The starting design is a 63-residue helical minibinder against the stage 0 sporulation protein A homolog from Eubacteriales.

Target: MNILTWDGLADIDSFHGERVMIIDDNEINLEVMQTIFNDFGLHTDAFVSGQKALESYQNSEPFSYQFILIDLNLYGMDGYDIAKFIRSADRQDSKEIPIYAVTANLLPSAKMKATECEMNGYVDKPVNYAALLEMIHSVLGV

Starting binder: PETFLERLLRLLVRSKNKEVREPLIEIARSFLEEYGYYGVDFSAFESDDADEDTVEEFLSLFQ

Predicted structure:
Amino acid sequence: MNILTWDGLADIDSFHGERVMIIDDNEINLEVMQTIFNDFGLHTDAFVSGQKALESYQNSEPFSYQFILIDLNLYGMDGYDIAKFIRSADRQDSKEIPIYAVTANLLPSAKMKATECEMNGYVDKPVNYAALLEMIHSVLGV
Amino acid sequence: PETFLERLLRLLVRSKNKEVREPLIEIARSFLEEYGYYGVDFSAFESDDADEDTVEEFLSLFQ
């Protein structure tokens, strides 16, 4: 255990209602993540279906969603395909929204594929929520 | 200001969904294994809404 580094030893600042999207076909995982994220002040929309997530994105105002987190182990629809659909959308925020993959697979080939799909990075499983919240603060500049 | 563990404790006390309680406790366990324990404020255990079994399971992480 390394107690010389911050992350577990300090307060984590709250967010101020920044809207985020999370996608995972495991309903328990979604509820846990949404519960933690909302407690820290995020406005979290949770989707079990990539199709429903894309519909919500398309119906949202540009720049309303400020961060997207996609579990790559989804039934039916590849999490990489969700990122590609968002990046190809004809709207102002399609290239700007941070999109991160949640995955247990950090092999170089998986990293290469996420880059080809214009994802911004990864979150390793099991999720370290303190580190994830700090990463989101950093990405959003808040 | 609350630490991450103190916020997890508050979530556990407030949670009405028993299916999320065990994952939240496991998140706390993993956090303690990774970062260790520092001066957690346990005042949320005094809430009228606190589920005694959940509080006992959470506190067992510190034994």

The binder docks mainly through its first two helices. On helix 1, Phe4 sits among the target's Ile12, Phe40, Tyr129, Ala130 and Leu133, while Leu8 and Leu11 cover target Ile36. Binder Arg7 hydrogen-bonds to target Ser14, and binder Arg10 and Arg14 form salt bridges with target Asp39. Helix 2 runs from the target's Ile28 and Val32 across to its Tyr129, Ala130 and Asn128. All structures and binding effects here come from computation, and none has been measured.

## Mutant 1: L11Q/E19Y

L11Q/E19Y, applied to this binder, yields a looser predicted binder. Leu11 lies against the target's Thr35, Ile36 and Asp39. Gln11 gains a hydrogen bond to Asp39 but loses Ile36, while Tyr19 touches target Ile28 just as Glu19 does. Giving up nonpolar packing for a polar bond may be a poor trade, though the replacements are not separated.

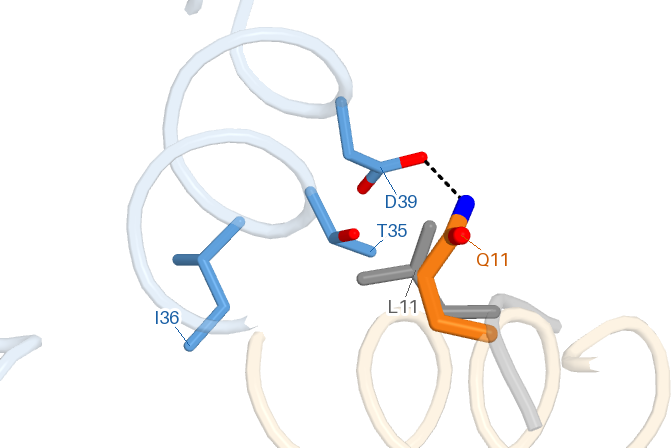
L11Q beside target Thr35, Ile36 and Asp39, with the old side chain gray, the new one orange and target residues blue. The close-ups each come from a single predicted structure, whose polar contacts are dashed; only those that persist from model to model count as bonds in the text.

## Mutant 2: I27W/F31Q

The I27W/F31Q change sharply decreases predicted affinity, and the mutant has no reliable docked structure. In the running best, Ile27 rests on target Tyr129 and Phe31 on target Ala130. Tryptophan may crowd the first site and glutamine may cover the second poorly. Either could be responsible.

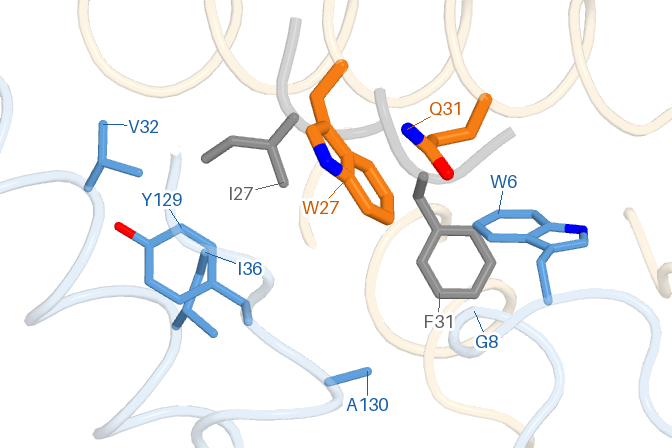
I27W/F31Q with target residues including Tyr129 and Ala130.

## Mutant 3: R7L/L11D

R7L/L11D is probably a much worse binder, and the prediction cannot place it with confidence. Leucine cannot make Arg7's hydrogen bond to target Ser14. Aspartate at 11 would put a negative charge beside the target's Asp39 and nonpolar Ile36. Both look unfavorable chemically.

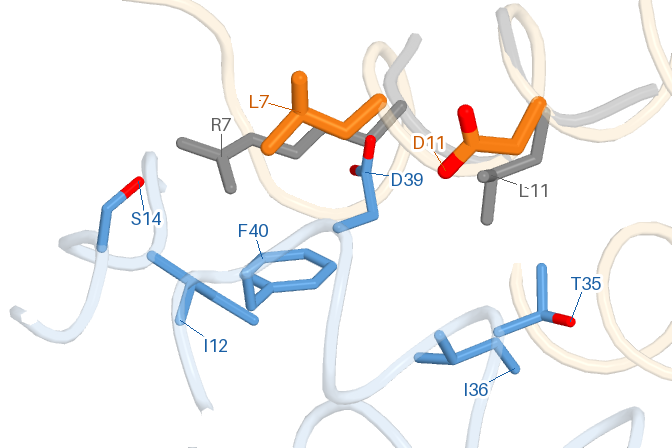
R7L/L11D laid onto the earlier pose, near target Ser14, Ile36, Asp39 and Phe40.

## Mutant 4: Y38W

If Y38W is tested, it should come out level with the running best. This loop residue trades the target's Ile3 and Leu9 for its Trp6 and Asp7, and binder Phe31 and Tyr35 pick up Leu9. Binder Arg7 gains a salt bridge to target Asp39 as Arg10 loses one. The exchanges appear to cancel, and Tyr38 stays.

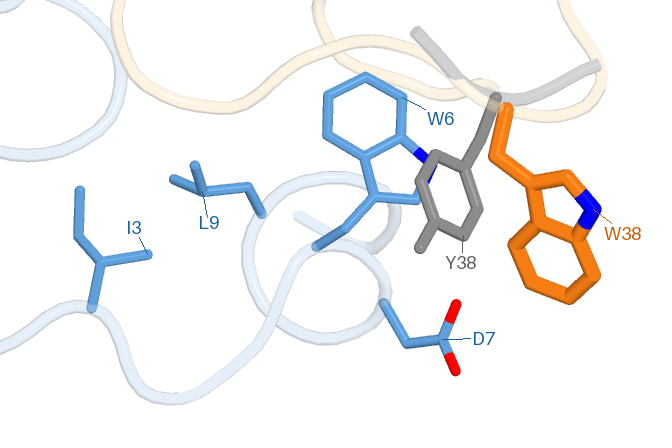
Y38W among target Ile3, Trp6, Asp7 and Leu9.

## Mutant 5: R7S/F31Y

The expected effect of R7S/F31Y on affinity is detrimental. Ser7 still touches target Phe40 but lacks arginine's hydrogen bond to target Ser14. Tyr31 keeps the contact with target Ala130. The missing bond is the visible loss, although the added hydroxyl at 31 could also contribute.

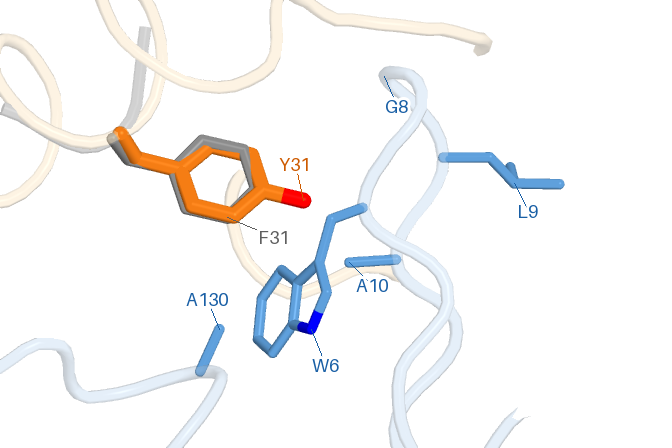
F31Y near target Trp6, Leu9 and Ala130.

## Mutant 6: R7L

R7L alone yields a far looser binder in the model, with no dependable pose. This replacement is therefore enough to cause a drop like that of mutant 3. Arginine can lay its long chain on target Phe40 while its charged tip reaches target Ser14. Leucine offers only nonpolar surface, which may suit the neighboring target Asp39 even less than a small serine does.

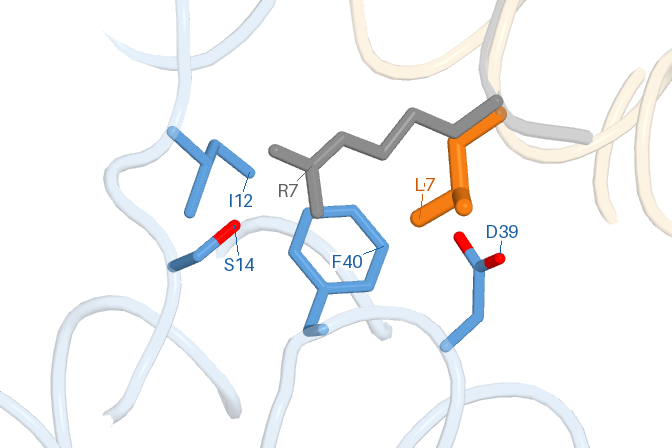
R7L laid onto the earlier pose, beside target Ile12, Ser14, Asp39 and Phe40.

## Mutant 7: L11F

Within the binder, L11F decreases predicted affinity and leaves the docking uncertain. Phenylalanine is nonpolar like leucine, so hydrophobicity alone is not enough here. A rigid ring probably fits less well against the target helix carrying Thr35, Ile36 and Asp39.

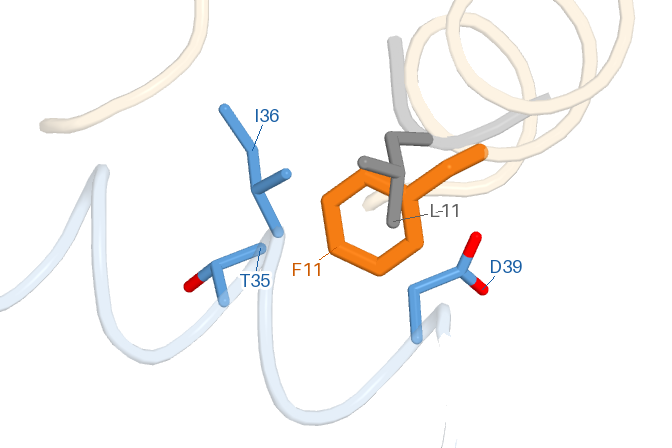
L11F facing target Thr35, Ile36 and Asp39.

## Mutant 8: P23S

P23S is predicted to be a better binder, and it becomes the running best. Ser23 touches target Val32 as proline does. Elsewhere, binder Arg7 gains a salt bridge to target Asp39, while binder Pro1 loosens from target Asp11 and binder Asn17 loses its hydrogen bond to target Glu31. Proline lacks a backbone NH, so removing it may let helix 2 settle more comfortably.

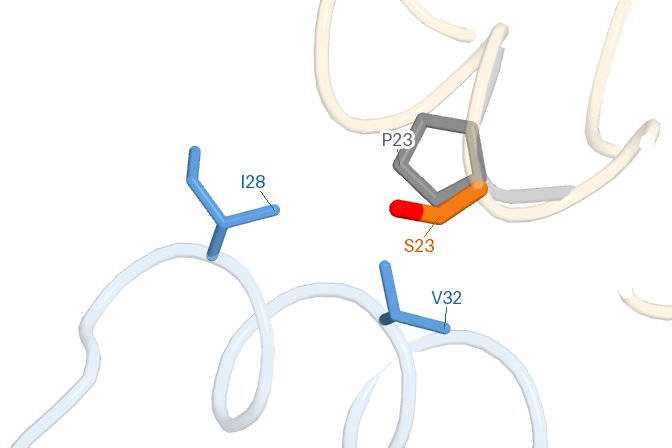
P23S next to target Ile28 and Val32.

## Mutant 9: E2D/F4W

E2D/F4W should come out far behind the running best. Position 2 only grazes the target with either acid. Trp4 keeps Phe4's contacts with the target's Phe40, Tyr129 and Ala130 and adds Leu9, Ile36 and Leu133. However, the binder loses Arg10's bridge to target Asp39 and Ser23's contact with target Val32. The larger ring may wedge the helices out of position, though it is not tested alone.

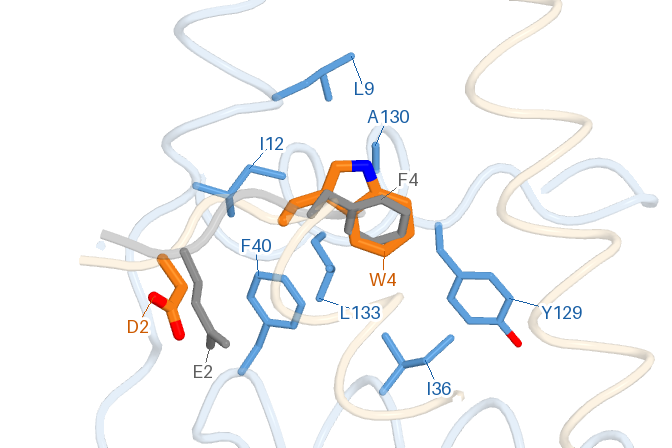
E2D/F4W with target residues including Phe40, Tyr129, Ala130 and Leu133.

## Mutant 10: F31H

No real effect on affinity is expected from F31H. In the running best, Phe31 touches the target's Trp6 and Ala130, and histidine keeps only Trp6. A smaller, more polar ring seems adequate, which suggests the Ala130 contact is dispensable. Phe31 stays.

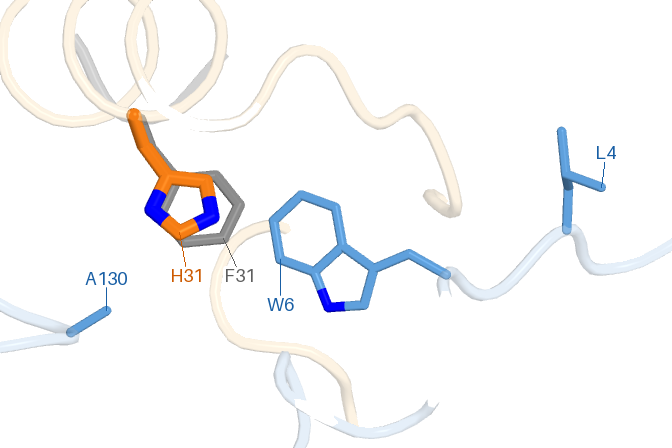
F31H near target Leu4, Trp6 and Ala130.

## Mutant 11: Y35F/Y38F

Y35F/Y38F yields a looser binder in the computation. Both replacements remove a hydroxyl. Phe35 stays on target Trp6 but cannot hydrogen-bond to target Asn128, which binder Glu34 takes over. Phe38 only brushes Trp6, where tyrosine rests against it. Either loss could matter.

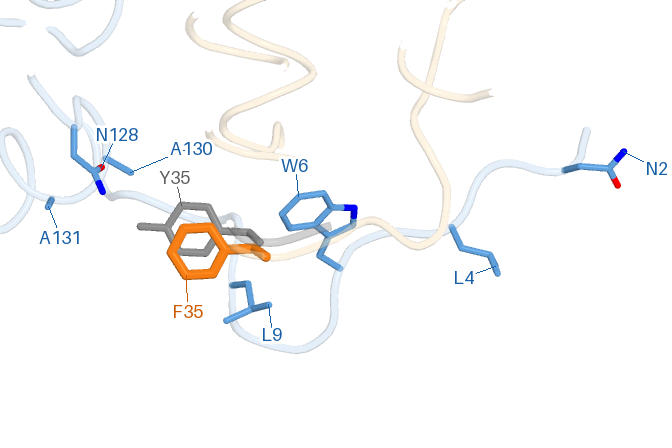
Y35F with target residues including Trp6, Leu9 and Asn128.

## Mutant 12: F4N/E19R

The F4N/E19R change greatly decreases predicted affinity, and no convincing complex emerges. Asparagine is small and polar, a poor match for the target's Phe40, Tyr129 and Ala130 around Phe4. That is the likelier cause, but the charge reversal at 19, beside target Ile28, cannot be excluded.

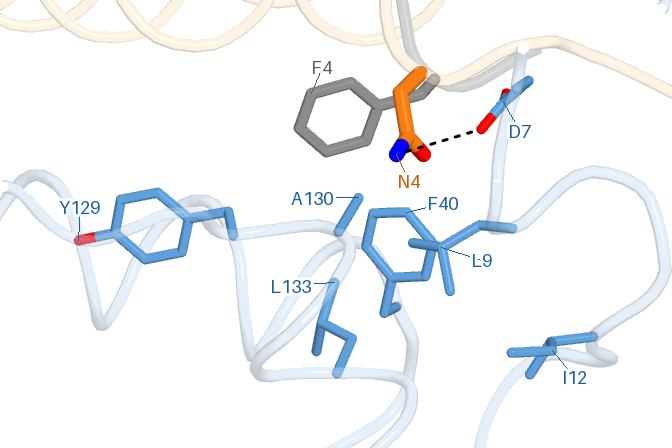
F4N among target residues including Ile12, Phe40, Tyr129 and Leu133.

## Mutant 13: E19L/S23I

E19L/S23I is predicted to be a much worse binder. Leu19 keeps the contact with target Ile28, and Ile23 reaches Ile28 as well as target Val32. Those contacts do not explain the drop. A branched side chain at 23 may crowd the site, or Glu19's charge may be useful.

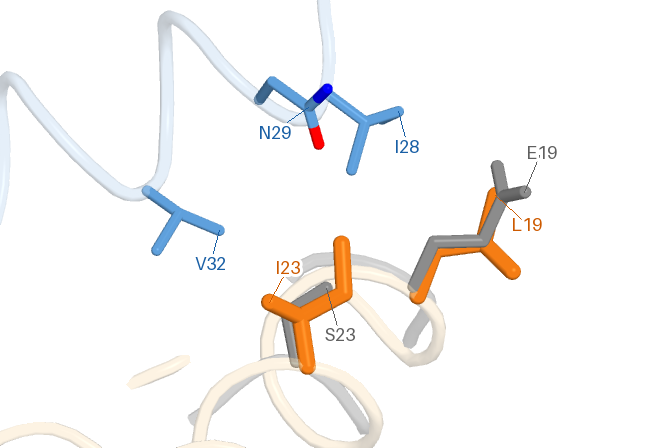
E19L/S23I beside target Ile28, Asn29 and Val32.

## Mutant 14: Y38R

If tested, Y38R should finish level with the running best. Arginine gives up tyrosine's packing on target Trp6 and only skims that residue and target Leu4. With tryptophan also neutral, position 38 looks like a tolerant edge site. Tyr38 is kept.

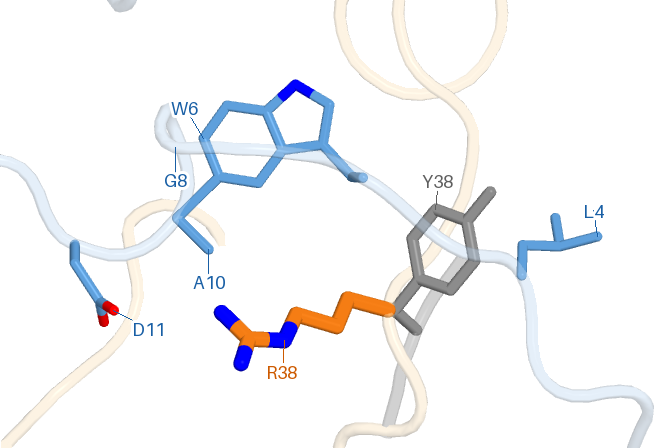
Y38R near target Leu4, Trp6 and Asp11.

## Mutant 15: P1G

The predicted effect of P1G on affinity is beneficial, so it joins P23S in the running best. Pro1 hardly reaches target Asp11, and glycine makes no lasting contact, but the pose shifts. Binder Phe4 gains target Leu133, binder Leu5 meets target Trp6, and Glu34 replaces Tyr35 as the binder's partner for target Asn128. The binder's Arg10 bridge to Asp39 and Ser23 contact with Val32 are lost. A flexible terminus may allow better seating overall.

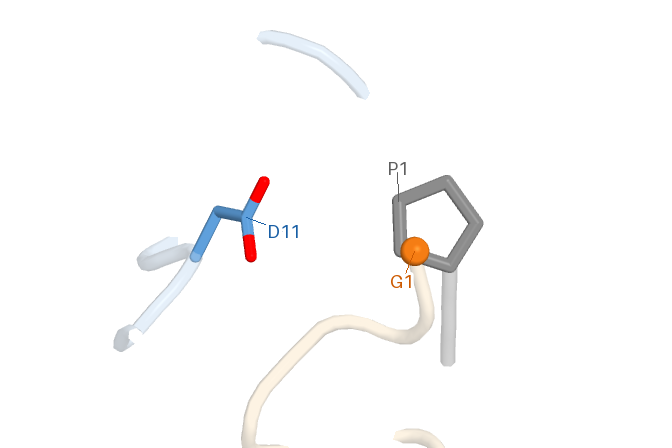
P1G near target Asp11.

## Mutant 16: E2R/Y37M

E2R/Y37M, applied to this binder, yields a far looser predicted complex. Glu2 only grazes target Asp11, whereas Arg2 lies on target Trp6, and Met37 loses Tyr37's hold on target Leu4. The pose shifts, and binder Thr3 bonds to Asp11 while binder Tyr35 meets Trp6. The binder's Glu34 bond to Asn128 and Phe62 contact with Trp6 disappear. Either replacement could drive this rearrangement.

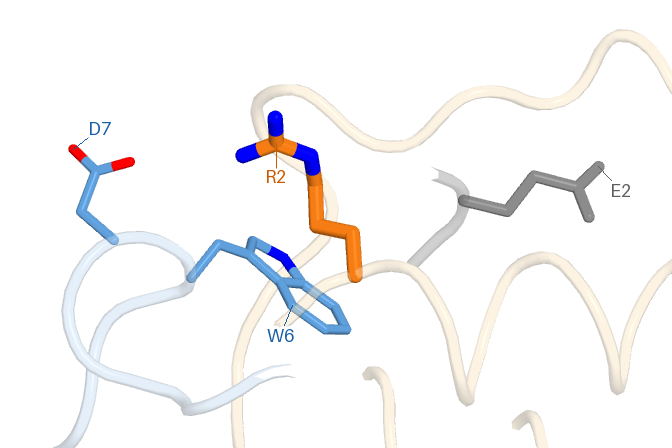
E2R near target Trp6 and Asp7, with the old binder laid onto the new pose.

## Mutant 17: E2Q/Y35N

The E2Q/Y35N change does not appreciably alter predicted affinity and is not kept. Gln2 remains at the fringe of target Asp11, and Asn35 touches target Leu9 as Tyr35 now does. In this pose, position 35 does not seem to need a large ring.

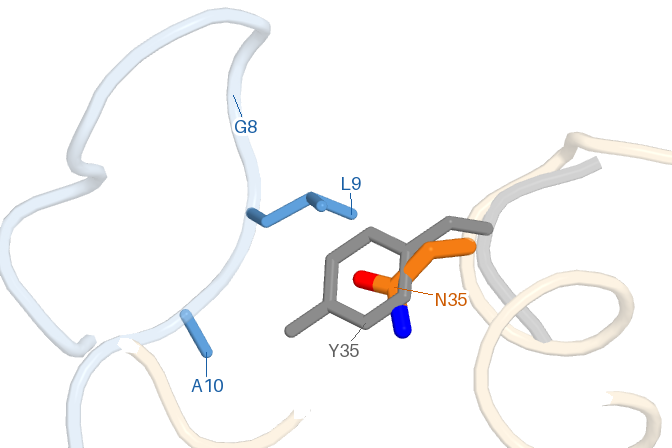
Y35N beside target Gly8, Leu9 and Ala10.

## Mutant 18: L8I

L8I is probably a worse binder, going by the prediction. Both isomers touch target Ile36, but isoleucine branches closer to the backbone and may reseat helix 1. The binder loses contacts from Phe4 to Leu133, Glu34 to Asn128 and Phe62 to Trp6. Regaining those from Arg10 to Asp39, Ser23 to Val32 and Phe31 to Trp6 apparently does not compensate.

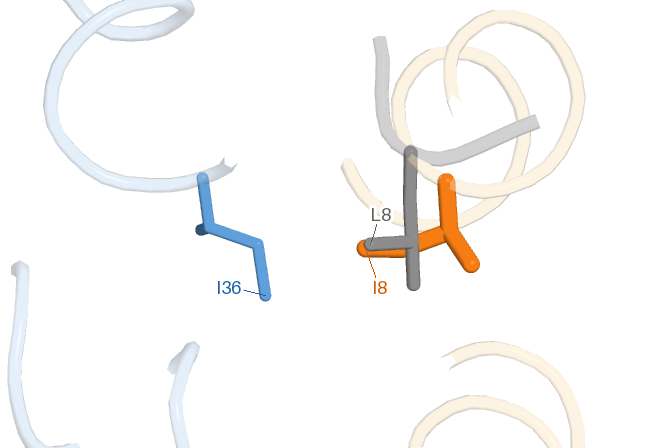
L8I against target Ile36.

## Mutant 19: L8I/Y35H

L8I/Y35H should come out ahead of the running best, and both replacements are kept. Ile8 stays on target Ile36, His35 stays on target Leu9, and binder Ser23 regains target Val32. The losses seen with L8I alone do not recur. Adding His35 thus turns a predicted loss into a gain, perhaps because its smaller ring accommodates the fit Ile8 prefers. Y35H is not tested alone, so whether it needs Ile8 is unknown.

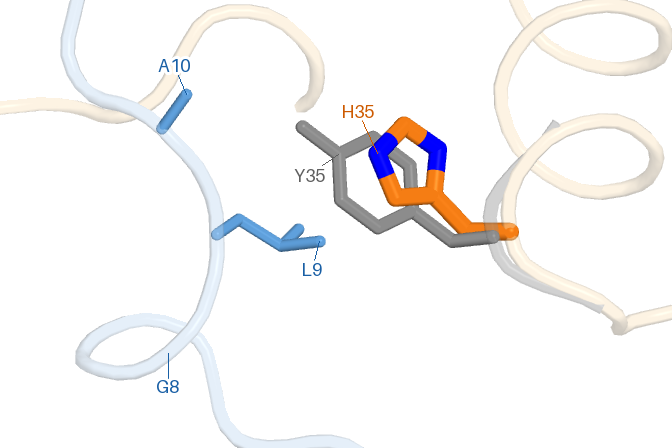
Y35H beside target Gly8, Leu9 and Ala10.

## The final design

The best design overall carries P1G/L8I/P23S/Y35H. It is predicted to bind far better than the start, with a confidently modelled interface.

Final binder: GETFLERILRLLVRSKNKEVRESLIEIARSFLEEHGYYGVDFSAFESDDADEDTVEEFLSLFQ

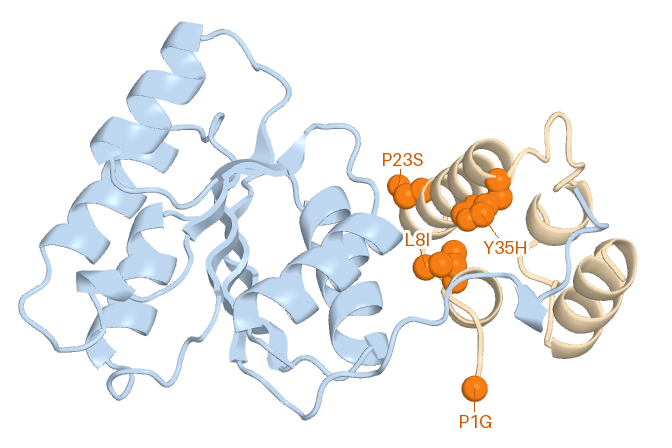
The final complex, with the target pale blue, the binder pale orange and the side chains that differ from the start as orange spheres.

The predictions favor a nonpolar core on helix 1. That means phenylalanine at binder position 4 among the target's Ile12, Phe40, Tyr129, Ala130 and Leu133, and leucine at 11 over target Ile36. Position 8 suits leucine, or isoleucine when paired with His35. Beside this core they favor Arg7, which in the final model lies on target Phe40, hydrogen-bonds to Ser14 and engages both the charge and the backbone of Asp39.

On helix 2, the favored design keeps Val20 and a small Ser23 on target Val32, Leu24 on Ile36, Ile27 on Tyr129 and a ring at 31. At the edge, binder Glu34 bonds to target Asn128 and binder Tyr37 holds target Leu4. Val20, Leu24 and Glu34 are never varied, so their importance is inferred from contacts. Position 38 tolerates quite different side chains, and glycine is preferred to proline at 1.

The predictions argue against leucine at 7, an aromatic ring at 11 and proline at 23. Less certainly, because the evidence comes from paired replacements, they disfavor polar residues at 4 or 11 and extra bulk at 4, 23 or 27. On this target, side chains that fit the existing pose tend to fare better than larger ones that simply touch more of the surface.